# Side-chain swaps in a minibinder designed against a Corynebacterium N-acetyltransferase

The target was an N-acetyltransferase from Corynebacterium flavescens, possibly a single domain of the full protein. Its modelled binding site combined a loop, neighbouring strands and a helical patch.

Target sequence: MTASPVRILPLNRAEMTGPQLRHLLWLATEYDAERLDSCLREDLPSLGLIAAESDGELEGFAAYDNRGDQAVVEYIAVAESAQGRGLGTELIRHIRRETGRELYLETDDDAVGFYRALGFNIAAAPDDVRWAGRRRYSCRLA

Starting 73-residue minibinder: SHLFNFDPASRERYLKRLLASVKIYARSGEEELREAIRAVLGKLSEEDIERARELARADPEVAEALERILEES

Co-folded model of the target and the binder:
Amino acid sequence: MTASPVRILPLNRAEMTGPQLRHLLWLATEYDAERLDSCLREDLPSLGLIAAESDGELEGFAAYDNRGDQAVVEYIAVAESAQGRGLGTELIRHIRRETGRELYLETDDDAVGFYRALGFNIAAAPDDVRWAGRRRYSCRLA
Amino acid sequence: SHLFNFDPASRERYLKRLLASVKIYARSGEEELREAIRAVLGKLSEEDIERARELARADPEVAEALERILEES
């Protein structure tokens, strides 16, 4: 079975309030319900938001802050059923193309290999209160 | 804290994210969150803590909560 084509495009208004985005944000953060709602209402609207869509389904998203010298990727996730199809790579590449800037992000042991394979420079990062006990990495793509 | 090669913008971003967690604590009172914030503050230099205080002044609720966390052992 061949996967349907994926489109990378701005997150639309219906998706902003839909359950698929909420689940993707949970995949990226593991926030409890109250913090998910706060993040959706208060954090995401100030960020650049892009979607990976296939057959009318929101399969992934990324949120980035492009207001400084770097494009900072704050959240990124791909739905479980869509993993292994390169959607994370396509989201990162889109942010790079749209901004033309160095990318910055922080991640943990679970995802650092993905960024290393994409050519990011990896260094140790300070602990993050949101994810206590996880080893953190800063990742830069010049 | 000074073991990381943070440029000034990354340092500011980190401290602002830390203060966002302080604000959540100020509203919730959750002890686990307070303990996590305190653990991170204990790994920062005195200079970084003072910068956090400066940034917190924009929001009295955050400033008060930060001082409570710093004072309690």
């Amino acid at each position: 079975m061949t996967a349907s084509p994926v489109r990378i495009l701005p997150l639309n208004r219906a998706e902003m309030t839909g359950p698929q985005l909420r689940h993707l944000l949970w995949l990226a953060t593991e926030y409890d319900a109250e913090r998910l709602d706060s993040c959706l209402r208060e954090d995401l609207p100030s960020l650049g938001l892009i979607a990976a869509e296939s057959d009318g389904e929101l399969e992934g998203f990324a949120a980035y802050d492009n207001r400084g010298d770097q494009a900072v990727v704050e959240y990124i996730a791909v739905a479980e059923s869509a993993q292994g199809r390169g959607l994370g790579t396509e989201l990162i590449r889109h942010i790079r193309r749209e901004t033309g800037r160095e990318l910055y992000l922080e991640t943990d042991d679970d995802a650092v290999g993905f960024y290393r394979a994409l050519g990011f420079n990896i260094a140790a990062a300070p602990d993050d209160v949101r994810w206590a006990g996880r080893r953190r990495y800063s990742c830069r793509l010049a | 804290s000074h073991l990381f090669n943070f440029d000034p913008a990354s340092r500011e971003r980190y401290l602002k994210r830390l203060l966002a967690s302080v604000k959540i604590y100020a509203r919730s009172g959750e002890e686990e969150l307070r303990e996590a914030i305190r653990a991170v503050l204990g790994k920062l230099s005195e200079e970084d803590i003072e910068r956090a205080r400066e940034l917190a002044r924009a929001d009295p609720e955050v400033a008060e909560a930060l001082e409570r966390i710093l004072e309690e052992s």

All structures and outcomes below came from computational prediction, not laboratory measurement. Each candidate was built on, and compared with, the template, meaning the best design up to that point.

## 1. Ala36Arg

Ala36, in the binder's second helix, only grazed target Val129 and Ala132. The swap to arginine was read as a probable gain in predicted affinity. Arg36 packed against both residues and hydrogen-bonded to the Val129 backbone, suggesting that its long stem and polar tip engaged a loop that alanine could hardly reach. This candidate became the template.

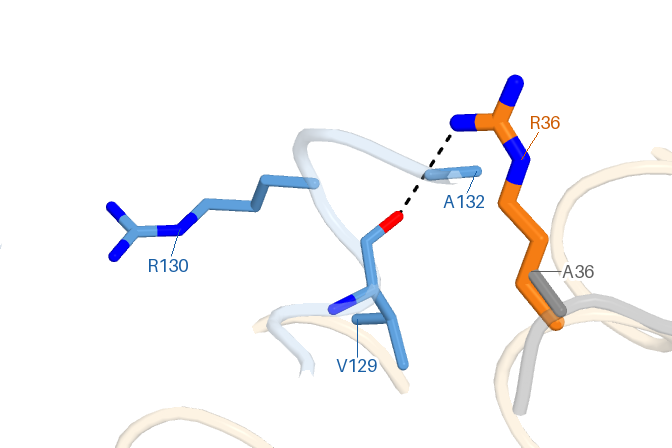
Ala36Arg beside target Val129, Arg130 and Ala132, with the old side chain in gray, the new one in orange and target residues in blue. Here and below, any dashes link polar atoms that lie close in one sampled model; the discussion ignores those that don't recur across predictions.

## 2. Leu3Met

Leu3, in the binder's N-terminal loop, rested on target Pro126. Methionine here was predicted to be unfavorable. Met3 made no lasting contact, and although binder Phe4 moved against Pro126, binder Asp7 and Ser10 lost their bonds to target Arg140. The more flexible side chain may have anchored the loop less well. Leu3 was retained.

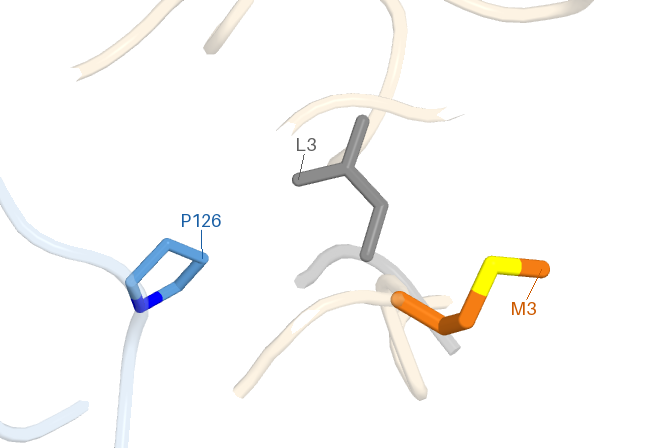
Leu3Met beside target Pro126.

## 3. Leu18Lys

Leu18, in the binder's first helix, packed against target Val129. With lysine substituted, the predicted outcome was a steep decline in binding. The complex could not be modelled reliably, plausibly because a nonpolar contact had been traded for a charge. The template was unchanged.

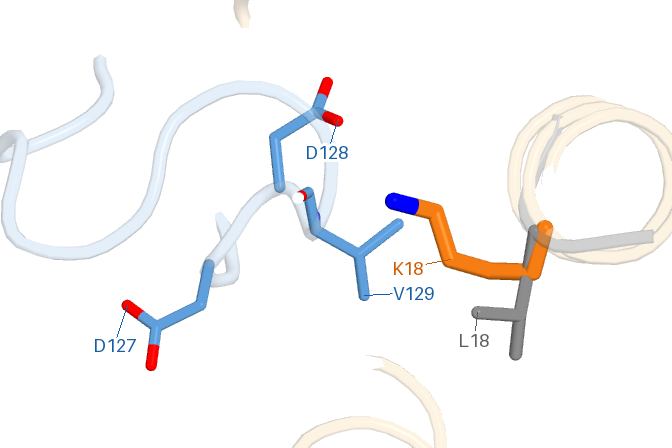
Leu18Lys, overlaid on the earlier pose, with target Asp127, Asp128 and Val129.

## 4. Ile24Met

Ile24, in the first helix, lay against target Arg35. For the methionine variant, computed affinity fell sharply. Met24 still touched Arg35, but binder Ser21 lost its hydrogen bond to that residue, while binder Phe4 gained contact with target Pro126. The stiffer isoleucine may have positioned Arg35 better, though the contacts hardly explained so large a loss. Ile24 stayed.

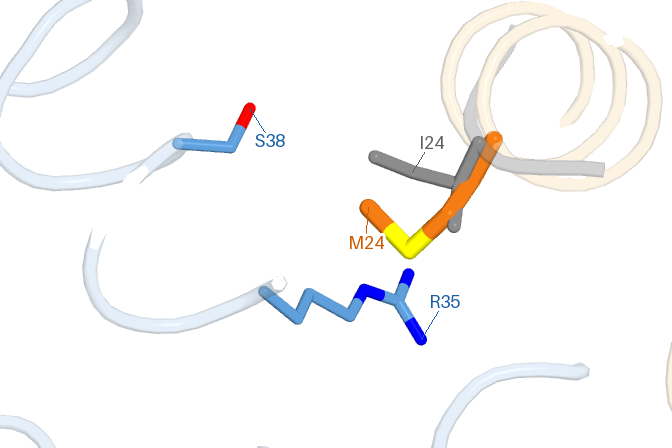
Ile24Met with target Arg35 and Ser38.

## 5. Asp7Glu

Asp7, in the N-terminal loop, formed a salt bridge with target Arg140. The reading for glutamate was a large loss of predicted affinity. No dependable binding arrangement emerged, although the charge was preserved. The contacts gave no explanation; aspartate may have helped shape the binder's own loop. The swap was dropped.

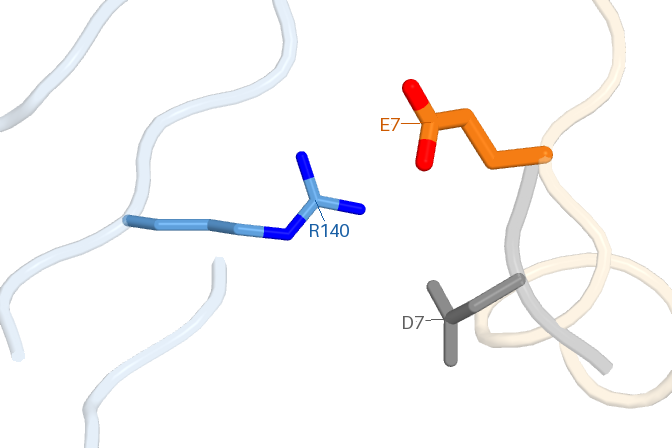
Asp7Glu, overlaid on the earlier pose, with target Arg140.

## 6. Ser28Arg and Glu32Asp

Neither Ser28 in the binder's first helix nor Glu32 in its second had a persistent target contact. Together, the swaps were favorable for predicted binding. Arg28 formed salt bridges with target Asp32 and Glu34 and packed against the latter, while the binder's own Asp32 stayed clear of the target. Charge pairing with this acidic patch was a plausible cause, but neither swap was tested alone. Both entered the template.

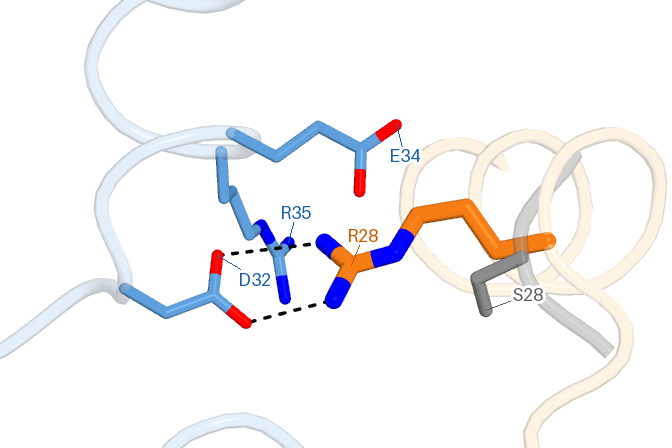
Ser28Arg with target Asp32, Glu34 and Arg35.

## 7. Leu3Gln and Arg36Glu

Binder Leu3 contacted target Pro126, and binder Arg36 lay against target Val129 and Ala132. The result of changing both was a large drop in expected binding, with no trustworthy model of the complex. Glutamine put a polar group at a nonpolar contact, and glutamate reversed a charge near an aspartate-bearing target loop. Either could have been responsible, and neither was kept.

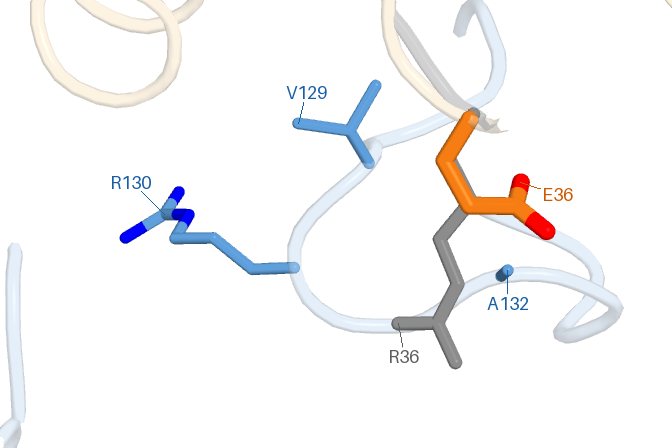
Arg36Glu with target Val129, Arg130 and Ala132.

## 8. Arg13Met

Arg13, in the first helix, hydrogen-bonded to target Gln70 and packed on target Val72 and Tyr104. Predicted affinity declined steeply for the methionine variant, whose placement became uncertain. Methionine offered a nonpolar chain but no hydrogen-bond donor, so arginine's charged tip probably mattered as well as its stem. Arg13 was retained.

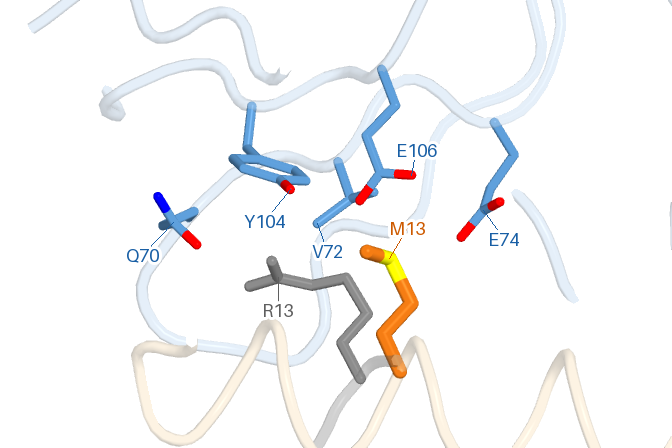
Arg13Met with target Gln70, Val72, Glu74, Tyr104 and Glu106.

## 9. Tyr14Leu and Arg36Phe

Tyr14, in the first helix, packed on target Pro126 and hydrogen-bonded to the backbone of target Asp127; binder Arg36 covered target Val129 and Ala132. The pair was read as a major loss of predicted affinity. No reliable complex was obtained. Neither replacement could form side-chain hydrogen bonds to the target loop, a possible cause that could not be assigned to one swap. The template stood.

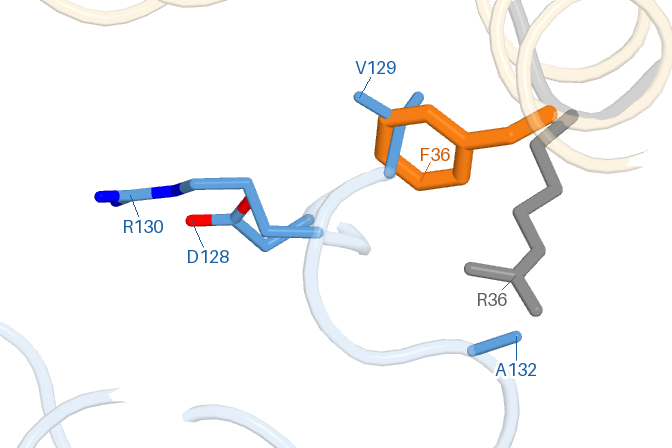
Arg36Phe, overlaid on the earlier pose, with target Asp128, Val129, Arg130 and Ala132.

## 10. Arg27Tyr and Glu30Tyr

Arg27, in the first helix, formed a salt bridge with target Glu42, while Glu30, in the following loop, sat near the like charge of target Asp32. The double swap was strongly unfavorable in the prediction. Tyr27 held no target contact and Tyr30 only brushed target Asp32; binder Phe4 also took over from binder His2 on target Pro126. Losing the salt bridge may have outweighed any relief of repulsion. Both swaps were discarded.

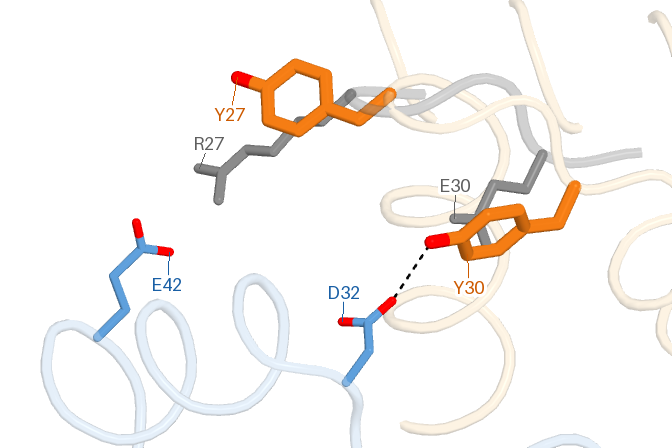
Arg27Tyr and Glu30Tyr with target Asp32 and Glu42.

## 11. Arg17Trp and Arg27His

Arg17, in the first helix, paired with target Glu106 and lay against target Arg130 despite their like charges. Binder Arg27 paired with target Glu42. After both changes, the computed outcome was a severe decline in binding, and the binder could not be placed with confidence. The lost charge pairs or tryptophan's bulk could have accounted for this. Both arginines remained.

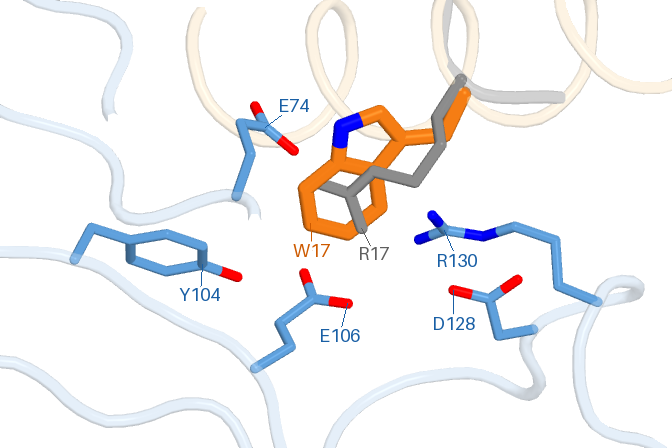
Arg17Trp, overlaid on the earlier pose, with target Glu74, Tyr104, Glu106, Asp128 and Arg130.

## 12. Ser21Val and Arg36Ile

Ser21, in the first helix, lightly touched target Arg35, Val129 and Arg130, and binder Arg36 packed on target Val129 and Ala132. For this variant, modelled affinity dropped steeply. No dependable structure of the complex resulted. Branched, nonpolar side chains may have crowded the target loop or removed useful polar groups, but their effects were not separated. Neither was adopted.

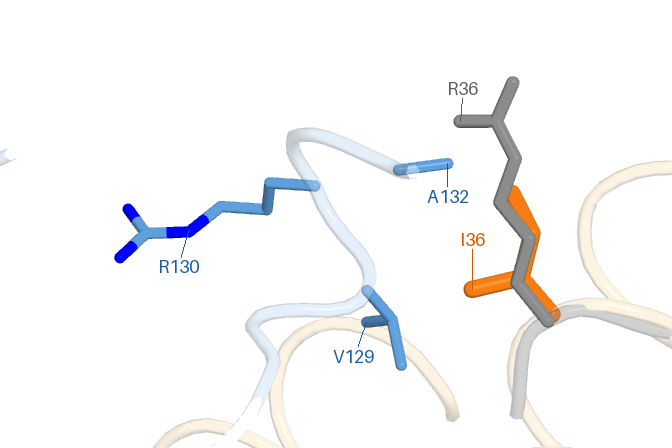
Arg36Ile, overlaid on the earlier pose, with target Val129, Arg130 and Ala132.

## 13. Phe6Gln

Phe6, in the N-terminal loop, packed against target Pro126. Glutamine was judged a large loss in predicted affinity. Gln6 had no stable contact, binder His2 left Pro126, and binder Arg36 left target Val129. Aromatic rings pack well on proline, and this one probably helped seat the wider interface. Phe6 stayed.

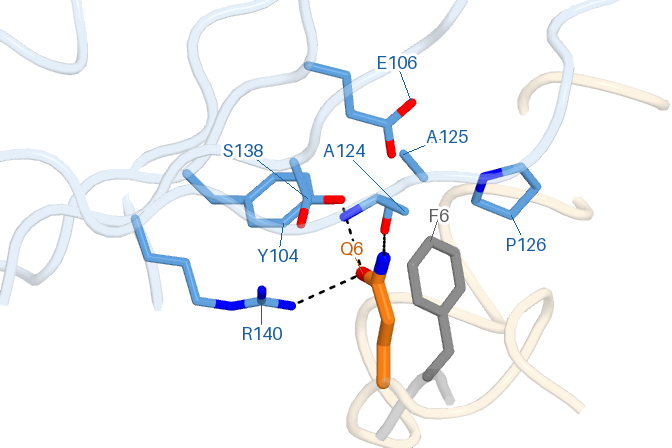
Phe6Gln with target Tyr104, Glu106, Ala124, Ala125, Pro126, Ser138 and Arg140.

## 14. Leu18Ala

Binder Leu18, which packed on target Val129, was shortened to alanine. The swap was predicted to be highly unfavorable and left the binding arrangement unresolved. Together with the lysine result, this suggested that the position needed both bulk and nonpolar character, whether for Val129 or for the binder's own core. Leu18 was retained.

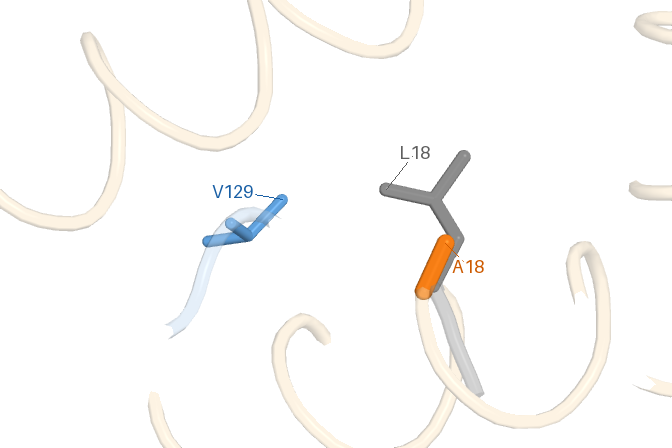
Leu18Ala beside target Val129.

## 15. Ser10Glu

Ser10, in the first helix, hydrogen-bonded to target Arg140. With glutamate in its place, the predicted outcome was an improvement in binding. Glu10 formed a salt bridge with Arg140, hydrogen-bonded to target Gln70 and packed against Gln70 and target Tyr104. These gains apparently outweighed the nearby like charge of target Glu102, the loss of binder Asp7's bridge to Arg140, and the loss of binder Arg28's packing on target Glu34. This candidate became the template.

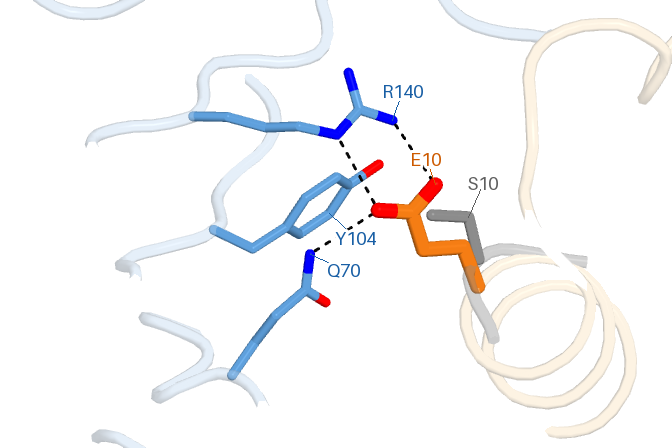
Ser10Glu with target Gln70, Tyr104 and Arg140.

## 16. Glu10Asp and Leu33Ala

Binder Glu10 engaged target Gln70, Tyr104 and Arg140, while Leu33, in the second helix, packed on target Val129. Computed affinity declined greatly for the double variant. Asp10 kept only the Arg140 salt bridge, and both Ala33 and binder Ile37 lost Val129. Binder Arg17 shifted from target Asp128 and Arg130 toward Glu74, and binder Arg28 regained its packing on target Glu34. Shorter reach at either swapped position could explain the decline. The template was unchanged.

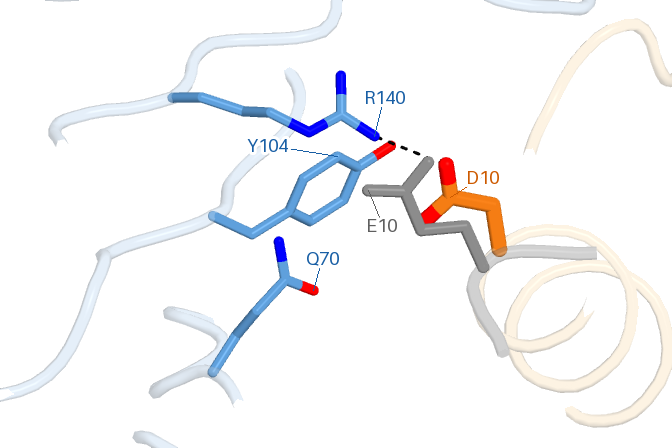
Glu10Asp with target Gln70, Tyr104 and Arg140.

## The resulting design

The best design was candidate 15, carrying Ser10Glu, Ser28Arg, Glu32Asp and Ala36Arg. It was predicted to bind far better than the starting design, with a confidently modelled interface.

Final sequence: SHLFNFDPAERERYLKRLLASVKIYARRGEEDLRERIRAVLGKLSEEDIERARELARADPEVAEALERILEES

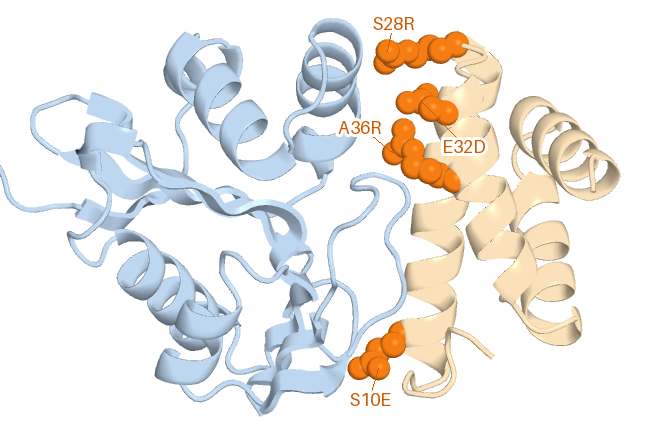
The final complex, with the target in pale blue, the binder in pale orange and side chains that differ from the start as orange spheres.

## What the predictions favored

The interface centred on the target loop around Pro126 and Val129. The predictions favored binder Leu3 and an aromatic Phe6 on Pro126, and a bulky nonpolar Leu18 on Val129, alongside Leu33, Ile37 and Val40. Binder Tyr14 and Arg36 combined packing with hydrogen bonds to the loop's backbone, and Lys43 paired with target Asp127.

Around this centre, long charged side chains were preferred: binder Glu10 for target Arg140, Gln70 and Tyr104, and binder Arg13 for target Gln70, Val72 and Tyr104. Binder Arg17, Arg27 and Arg28 met acidic target residues, although they were varied only in double swaps.

The predictions argued against shrinking or adding polarity to the nonpolar anchors, and against giving up the interface arginines. Even the conservative swaps Leu3Met, Asp7Glu and Ile24Met weakened predicted binding. Every modelled gain came from a candidate in which a small residue at the interface had become a longer, charged one within reach of a suitable partner.